Side-chain substitutions in a minibinder for a DUF4145 domain-containing protein

The target was a bacterial DUF4145 domain-containing protein.

Target sequence: MKSETLIYPRSSSRTSISAELIPEQIFKDYTESANVLSISPKASAALSRRCLQNLIQNYAGIKGKSLDDEITQLISTGKLPTYITASIDAIRNIGNFAAHPKKSQQSGEIVEVETGEAEWTLDVLESLFDFYFIQPSIINEKKDALNKKLNDLGKPKMK

Starting binder sequence: MSKREQRRQWNEIRRAFLAFRRAVLRSRLRNDEPLLAFLDYFRDRAEYARDNPAFFGFLRRQLRMNQRLFAAKQ

This is the structural model for those sequences.
Amino acid sequence: MKSETLIYPRSSSRTSISAELIPEQIFKDYTESANVLSISPKASAALSRRCLQNLIQNYAGIKGKSLDDEITQLISTGKLPTYITASIDAIRNIGNFAAHPKKSQQSGEIVEVETGEAEWTLDVLESLFDFYFIQPSIINEKKDALNKKLNDLGKPKMK
Amino acid sequence: MSKREQRRQWNEIRRAFLAFRRAVLRSRLRNDEPLLAFLDYFRDRAEYARDNPAFFGFLRRQLRMNQRLFAAKQ
Repeated sequence: MKSETLIYPRSSSRTSISAELIPEQIFKDYTESANVLSISPKASAALSRRCLQNLIQNYAGIKGKSLDDEITQLISTGKLPTYITASIDAIRNIGNFAAHPKKSQQSGEIVEVETGEAEWTLDVLESLFDFYFIQPSIINEKKDALNKKLNDLGKPKMK
Repeated sequence: MSKREQRRQWNEIRRAFLAFRRAVLRSRLRNDEPLLAFLDYFRDRAEYARDNPAFFGFLRRQLRMNQRLFAAKQ
């Protein structure tokens, strides 16, 4: 009962798109990060960074010394859409992109930076999920539908 | 959520996007390739987002992120 309450209310703030298209190990870290964001921004930031590194290493084929190095290499390939390269490059300067005021009278400063980092990284991950997993599947579905129409007409498949 | 509320939320996001697009095109960043690419990306996926609640949430978050990139670059 407790765990169900914690999971359900928190997961409603980020509805995952086409979860079945995203590799399970990557989506697990993304989902856990999103679910704990309001509870532990530090844990959320760690999970989103790990998820991003996993995606870069295993689906972009880039292994470097650090996430920062891997982002640099990924951008330099020139293969990402430019709207993604700007957002992923900005991860290095997350303090400049945090949405919330830096000043909490009591203890919010560090928490607010980590919350902003986690939210930004989750947003970047979603754009990468769309690029690497969702859009290719949509394109293949459209191609398959057209090939089925060509076959029904007795025409050759598209190459 | 009701069809009426869904349409209202969509119209709000569409108006926010059009305002953002105007702001970008009237600024010194009117030739910034990443921002212009995002404007095209949003336009090309708007219909899908209108009919897909999970993707609507995703596209709204992408708009927020690009608004922050725009503000930081100015």

Every structure and outcome described here came from a model's prediction, and none was measured in an experiment.

1. For R to K at position 28 together with R to I at position 68, the model expected binding to rise. Position 28, in a binder loop, had no lasting contact with the target in either form. On helix 3, both R68 and I68 rested against the target's W120. A compact hydrophobic side chain may suit that indole ring better than a flexible, charged one, but neither substitution was tested alone. The candidate became the incumbent, carrying both forward.

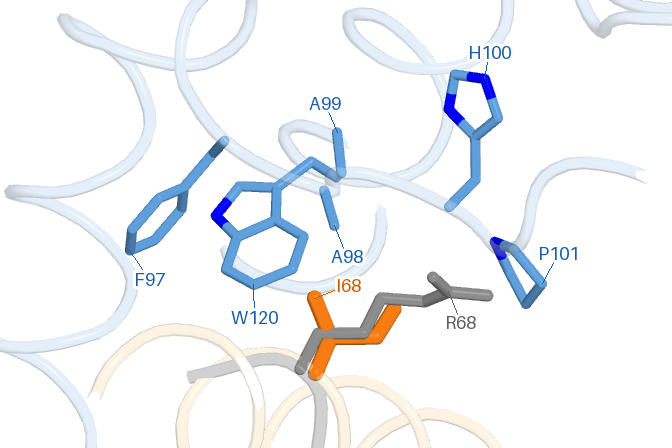
R to I at position 68 near target residues F97, H100 and W120, with the old side chain gray, the new one orange and the target's residues blue. Only one of the repeated predictions is pictured each time, with dashes for its possible hydrogen bonds; the description keeps to bonds found in a majority of the models.

2. The next candidate, Q to H at position 62, appeared in the model to impair binding severely. From helix 3, Q62 had made a hydrogen bond to the backbone of the target's D123. Histidine instead lay against the target's Y83 and S127 and hydrogen-bonded to the serine. These new contacts apparently could not replace the backbone bond, and the incumbent stayed.

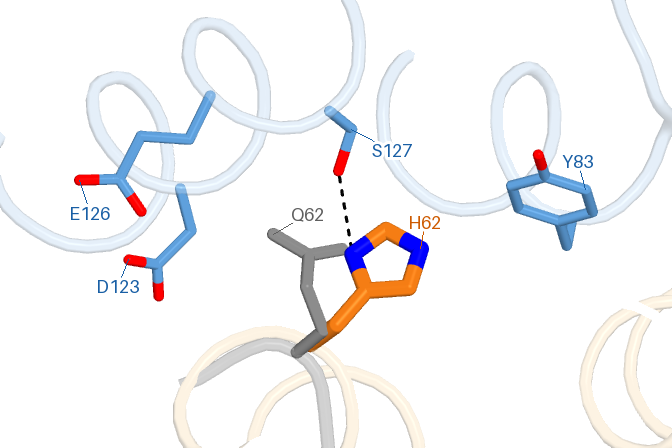
Q to H at position 62, with target residues Y83, D123, E126 and S127.

3. With R to K at position 61, the candidate was predicted to be a far looser binder than the incumbent. R61, on helix 3, had formed a salt bridge with the target's E126 and leaned on the target's R14 despite their like charges. Lysine kept the charge but lacked arginine's broad, flat guanidinium group. That shape may matter, although the model could not place this candidate reliably enough to show why. R61 was retained.

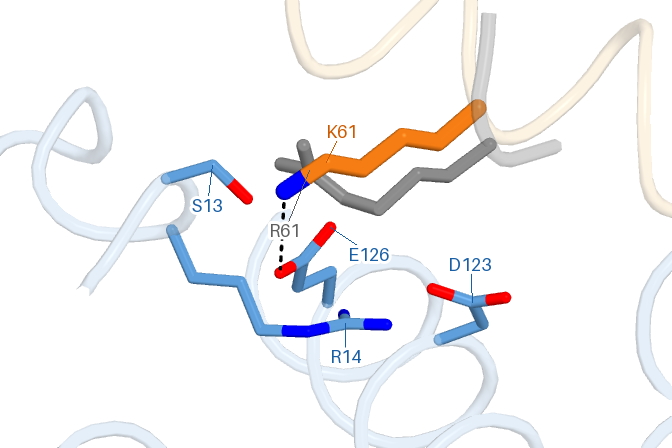
R to K at position 61, with target residues R14, D123 and E126.

4. According to the structural model, L to K at position 69 sharply decreased binding. The leucine, on helix 3, had nestled against the target's A86, S87 and W120. The lysine candidate gave no trustworthy bound arrangement, but burying a charge on that largely nonpolar patch would plausibly be costly. The incumbent kept its leucine.

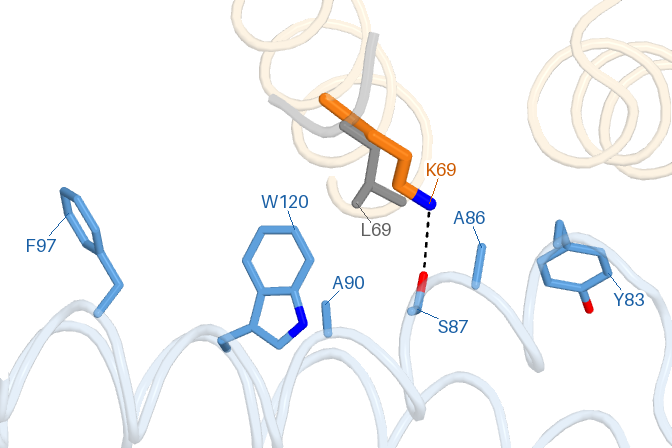
L to K at position 69, with target residues A86, S87, F97 and W120.

5. Applied together, Y to M at position 48 and F to A at position 58 were predicted to be highly detrimental to binding. On helix 2, Y48 had lain against the target's I138, whereas methionine only grazed Q135 and K142. On helix 3, F58 had spanned the target's I17, E126, S127 and D130, whereas alanine scarcely reached E126. The binder's P34 also left the target's T82, and its Q62 lost the backbone bond. Removing either ring could have contributed, and neither substitution was kept.

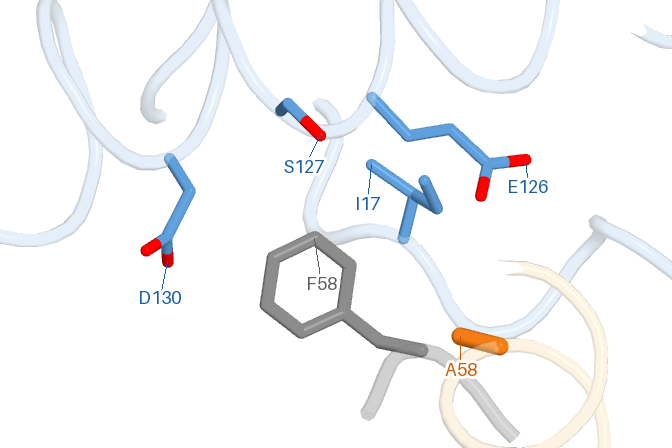
F to A at position 58, with target residues I17, E126, S127 and D130.

6. For F to K at position 58, the model expected binding to fall steeply. Lysine might seem a natural partner for the target's acidic E126 and D130, yet it only brushed them. The binder shifted, losing A37's contact with target Y83, Y41's hydrogen bond to target D130 and Q62's bond to the target backbone. This suggested that the phenyl ring helped seat both helices, and F58 stayed.

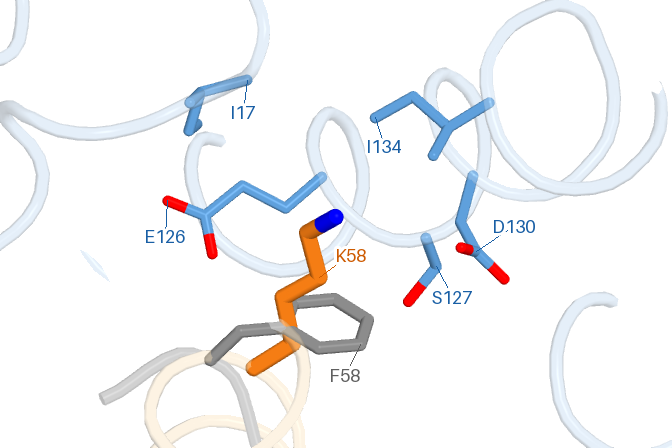
F to K at position 58, with target residues I17, E126, D130 and I134.

7. Modeled next were F to R at position 58 and R to I at position 64, which appeared to weaken binding greatly. R58 retained only the target's E126 from the ring's former partners. Farther along helix 3, I64 gave up R64's salt bridge to the target's E119 and found no stable replacement. The binder moved, with R61 gaining a salt bridge to target D123 and Q62 trading its backbone bond for one to target S127. This candidate alone could not apportion the damage, and it was dropped.

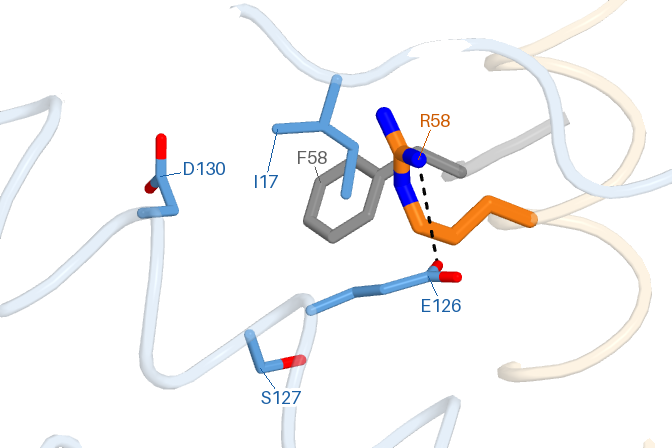
F to R at position 58, with target residues I17, E126, S127 and D130.

8. Q to N at position 62 gave a much looser predicted binder than the incumbent. Asparagine offered the same amide on a side chain one carbon shorter, and it bonded to the target's S127 in place of the D123 backbone. A new salt bridge from the binder's R61 to D123 did not compensate. As with histidine, the result pointed to the importance of glutamine's reach and geometry, and Q62 remained.

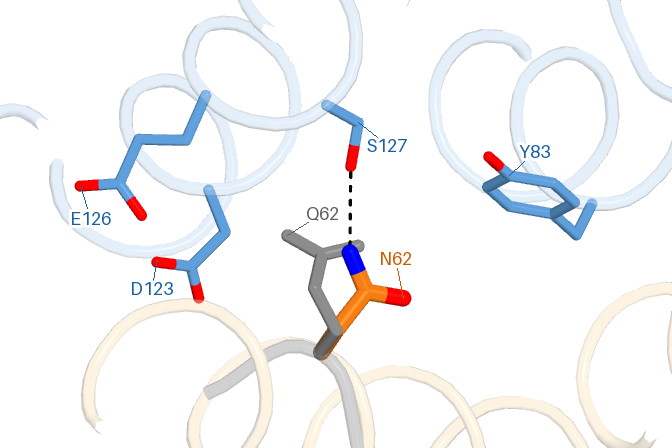
Q to N at position 62, with target residues Y83, D123, E126 and S127.

9. According to the model, F to R at position 58 on its own greatly decreased binding. Arginine again touched only the target's E126, and the binder slid, with its R61 and Q62 rearranging as in candidate 7. The binder's R45 also lost its salt bridge to target D130. This substitution was therefore damaging even with R64 intact, and the incumbent stood.

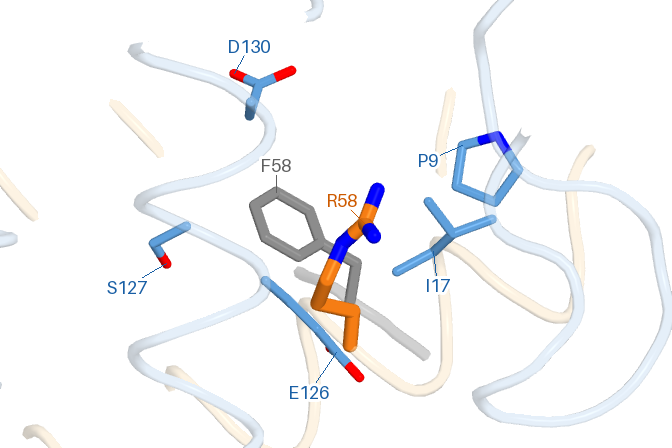
F to R at position 58, with target residues P9, I17, E126, S127 and D130.

10. Applied to the incumbent, F to S at position 58 was predicted to be very harmful to binding. The model found no dependable placement for the candidate, so there were no new contacts to interpret. A small polar side chain presumably could not cover the surface the ring had occupied, consistent with the other replacements here. F58 was kept.

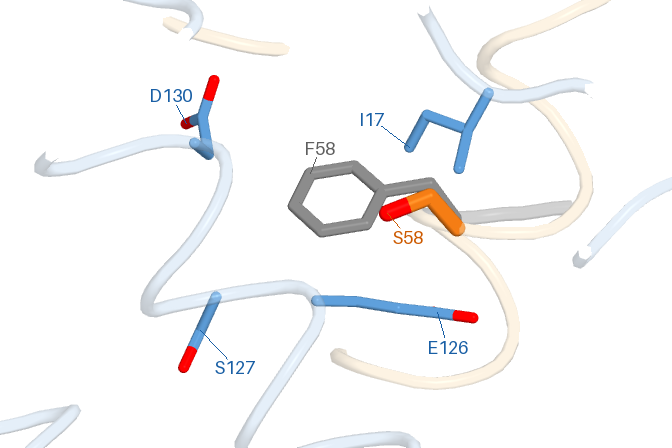
F to S at position 58, overlaid on the incumbent's pose, with target residues I17, E126, S127 and D130.

11. For A to D at position 37, the model expected binding to rise. The alanine, on helix 2, had sat against the target's Y83, while aspartate made a hydrogen bond to the neighboring T82. A carboxylate is a good hydrogen-bond acceptor, and this bond was probably worth more than the methyl group's modest contact. The candidate became the incumbent, adding D37 to K28 and I68.

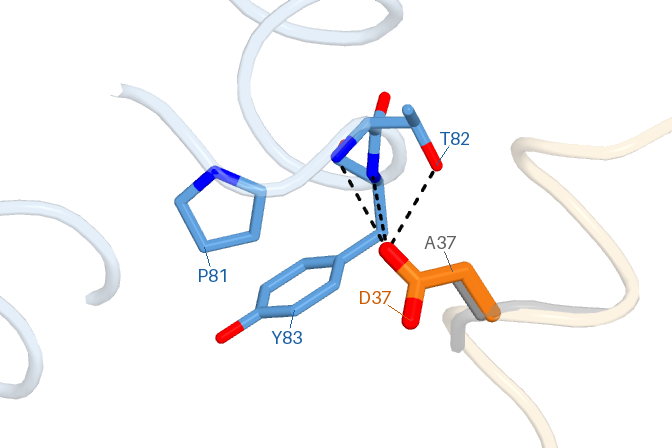
A to D at position 37, with target residues P81, T82 and Y83.

12. When F to N at position 55 was modeled, it appeared to enhance binding. The phenylalanine, on helix 3, had only skimmed the target's S18, whereas asparagine settled against I17 in the same loop. On helix 2, R45 moved its packing from target Q135 to I138, and Y48 gained a hydrogen bond to target E141. Removing a bulky, little-used ring may have allowed a closer fit. N55 was carried forward in the new incumbent.

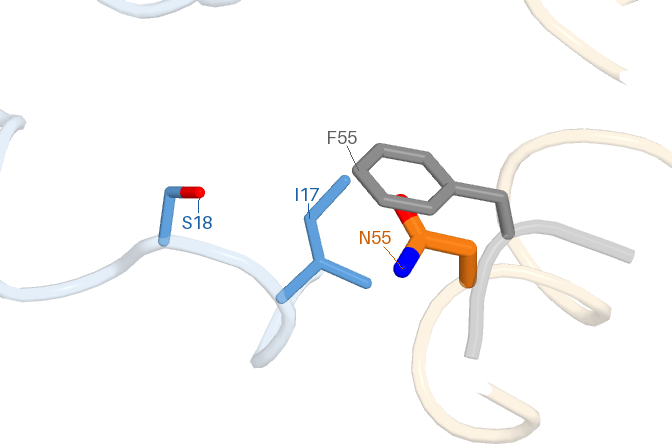
F to N at position 55, with target residues I17 and S18.

13. With P to R at position 34, the candidate was predicted to bind about as tightly as the incumbent. The proline, on helix 2, had contacted the target's T82 and A86, while arginine kept only T82. The binder's E33 lost its own contact with T82, and its Q62 gained a hydrogen bond to target S127. These changes may have roughly canceled, and P34 stayed.

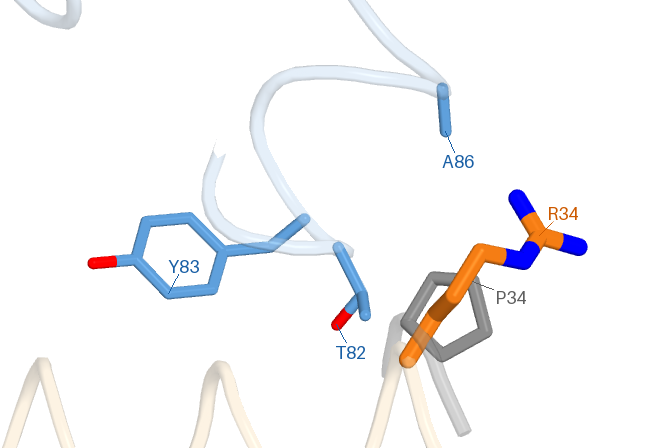
P to R at position 34, with target residues T82, Y83 and A86.

14. According to the structural model, Y to W at position 41 left binding essentially unaffected. Like tyrosine, tryptophan at this helix 2 site lay against the target's Y83 and hydrogen-bonded to D130. It added a bond to Y83, while the binder's R45 lost packing against target D130. Either aromatic hydrogen-bond donor seemed able to fill the role, and the incumbent kept Y41.

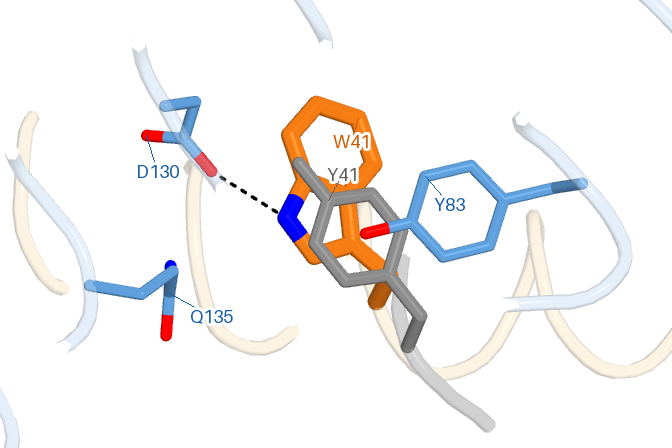
Y to W at position 41, with target residues Y83, D130 and Q135.

15. Applied as a pair, Y to W at position 48 and N to Y at position 66 were predicted to be about neutral for binding. W48 stayed on the target's I138 and reached K142 but gave up the contacts with E141. On helix 3, N66 had hardly met the target's Y83, whereas Y66 pressed against Y83 and S87, hydrogen-bonding to the former's backbone and to the latter. Elsewhere, the binder's Q62 gained a bond to target S127, L69 reached target F97, and R61 lost packing on target D123. The contacts did not explain why these additions brought no clear gain, and neither substitution was kept.

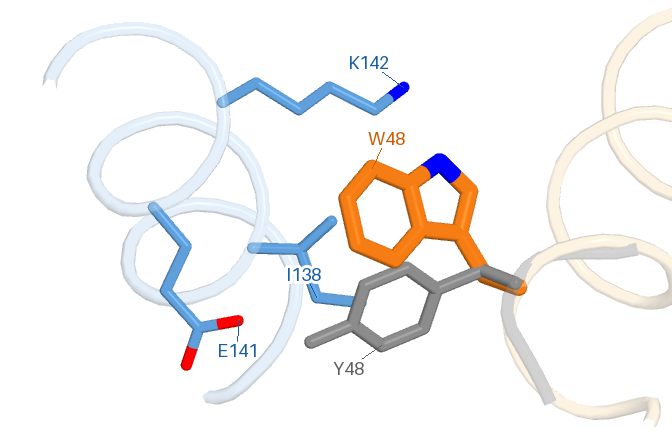
Y to W at position 48, with target residues I138, E141 and K142.

16. For A to E at position 54 with N to S at position 55, the model expected binding to hold about steady. Position 54, on helix 3, remained at the fringe of the target loop around S16 and I17, and serine contacted I17 as asparagine had. With so little altered at the interface, a similar result was understandable. The incumbent was unchanged.

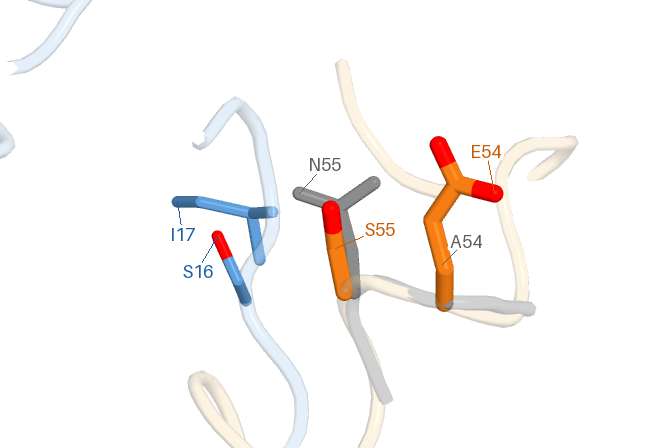
A to E at position 54 and N to S at position 55, with target residues S16 and I17.

The best design overall was candidate 12, which carried K28, D37, N55 and I68. Its interface was modeled with confidence, and it was predicted to bind far better than the starting design.

Final binder sequence: MSKREQRRQWNEIRRAFLAFRRAVLRSKLRNDEPLLDFLDYFRDRAEYARDNPANFGFLRRQLRMNQILFAAKQ

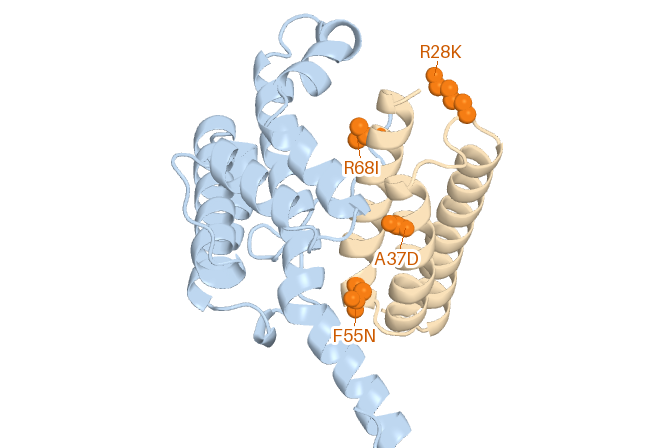
The final complex, with the target pale blue, the binder pale orange and the side chains that differ from the start as orange spheres.

Against this target, the predictions favored a binder anchored by helix 3. They preferred phenylalanine at 58 across the target's I17, E126 and D130, arginine at 61 paired with target E126, glutamine at 62 reaching the target's D123 backbone, and leucine at 69 on the target's A86, S87 and W120. The binder's M65 and I68 added hydrophobic cover around W120, though M65 was never varied and I68 arrived alongside K28.

Around that core, the predictions favored aspartate at 37 to bond with target T82, a small polar residue at 55 beside target I17, and an aromatic hydrogen-bond donor at 41 for target Y83 and D130. They argued against small or positively charged residues at 58, even with acidic target residues nearby, and against lysine at 69. They also disfavored seemingly mild swaps in the core: lysine at 61, and asparagine or histidine at 62.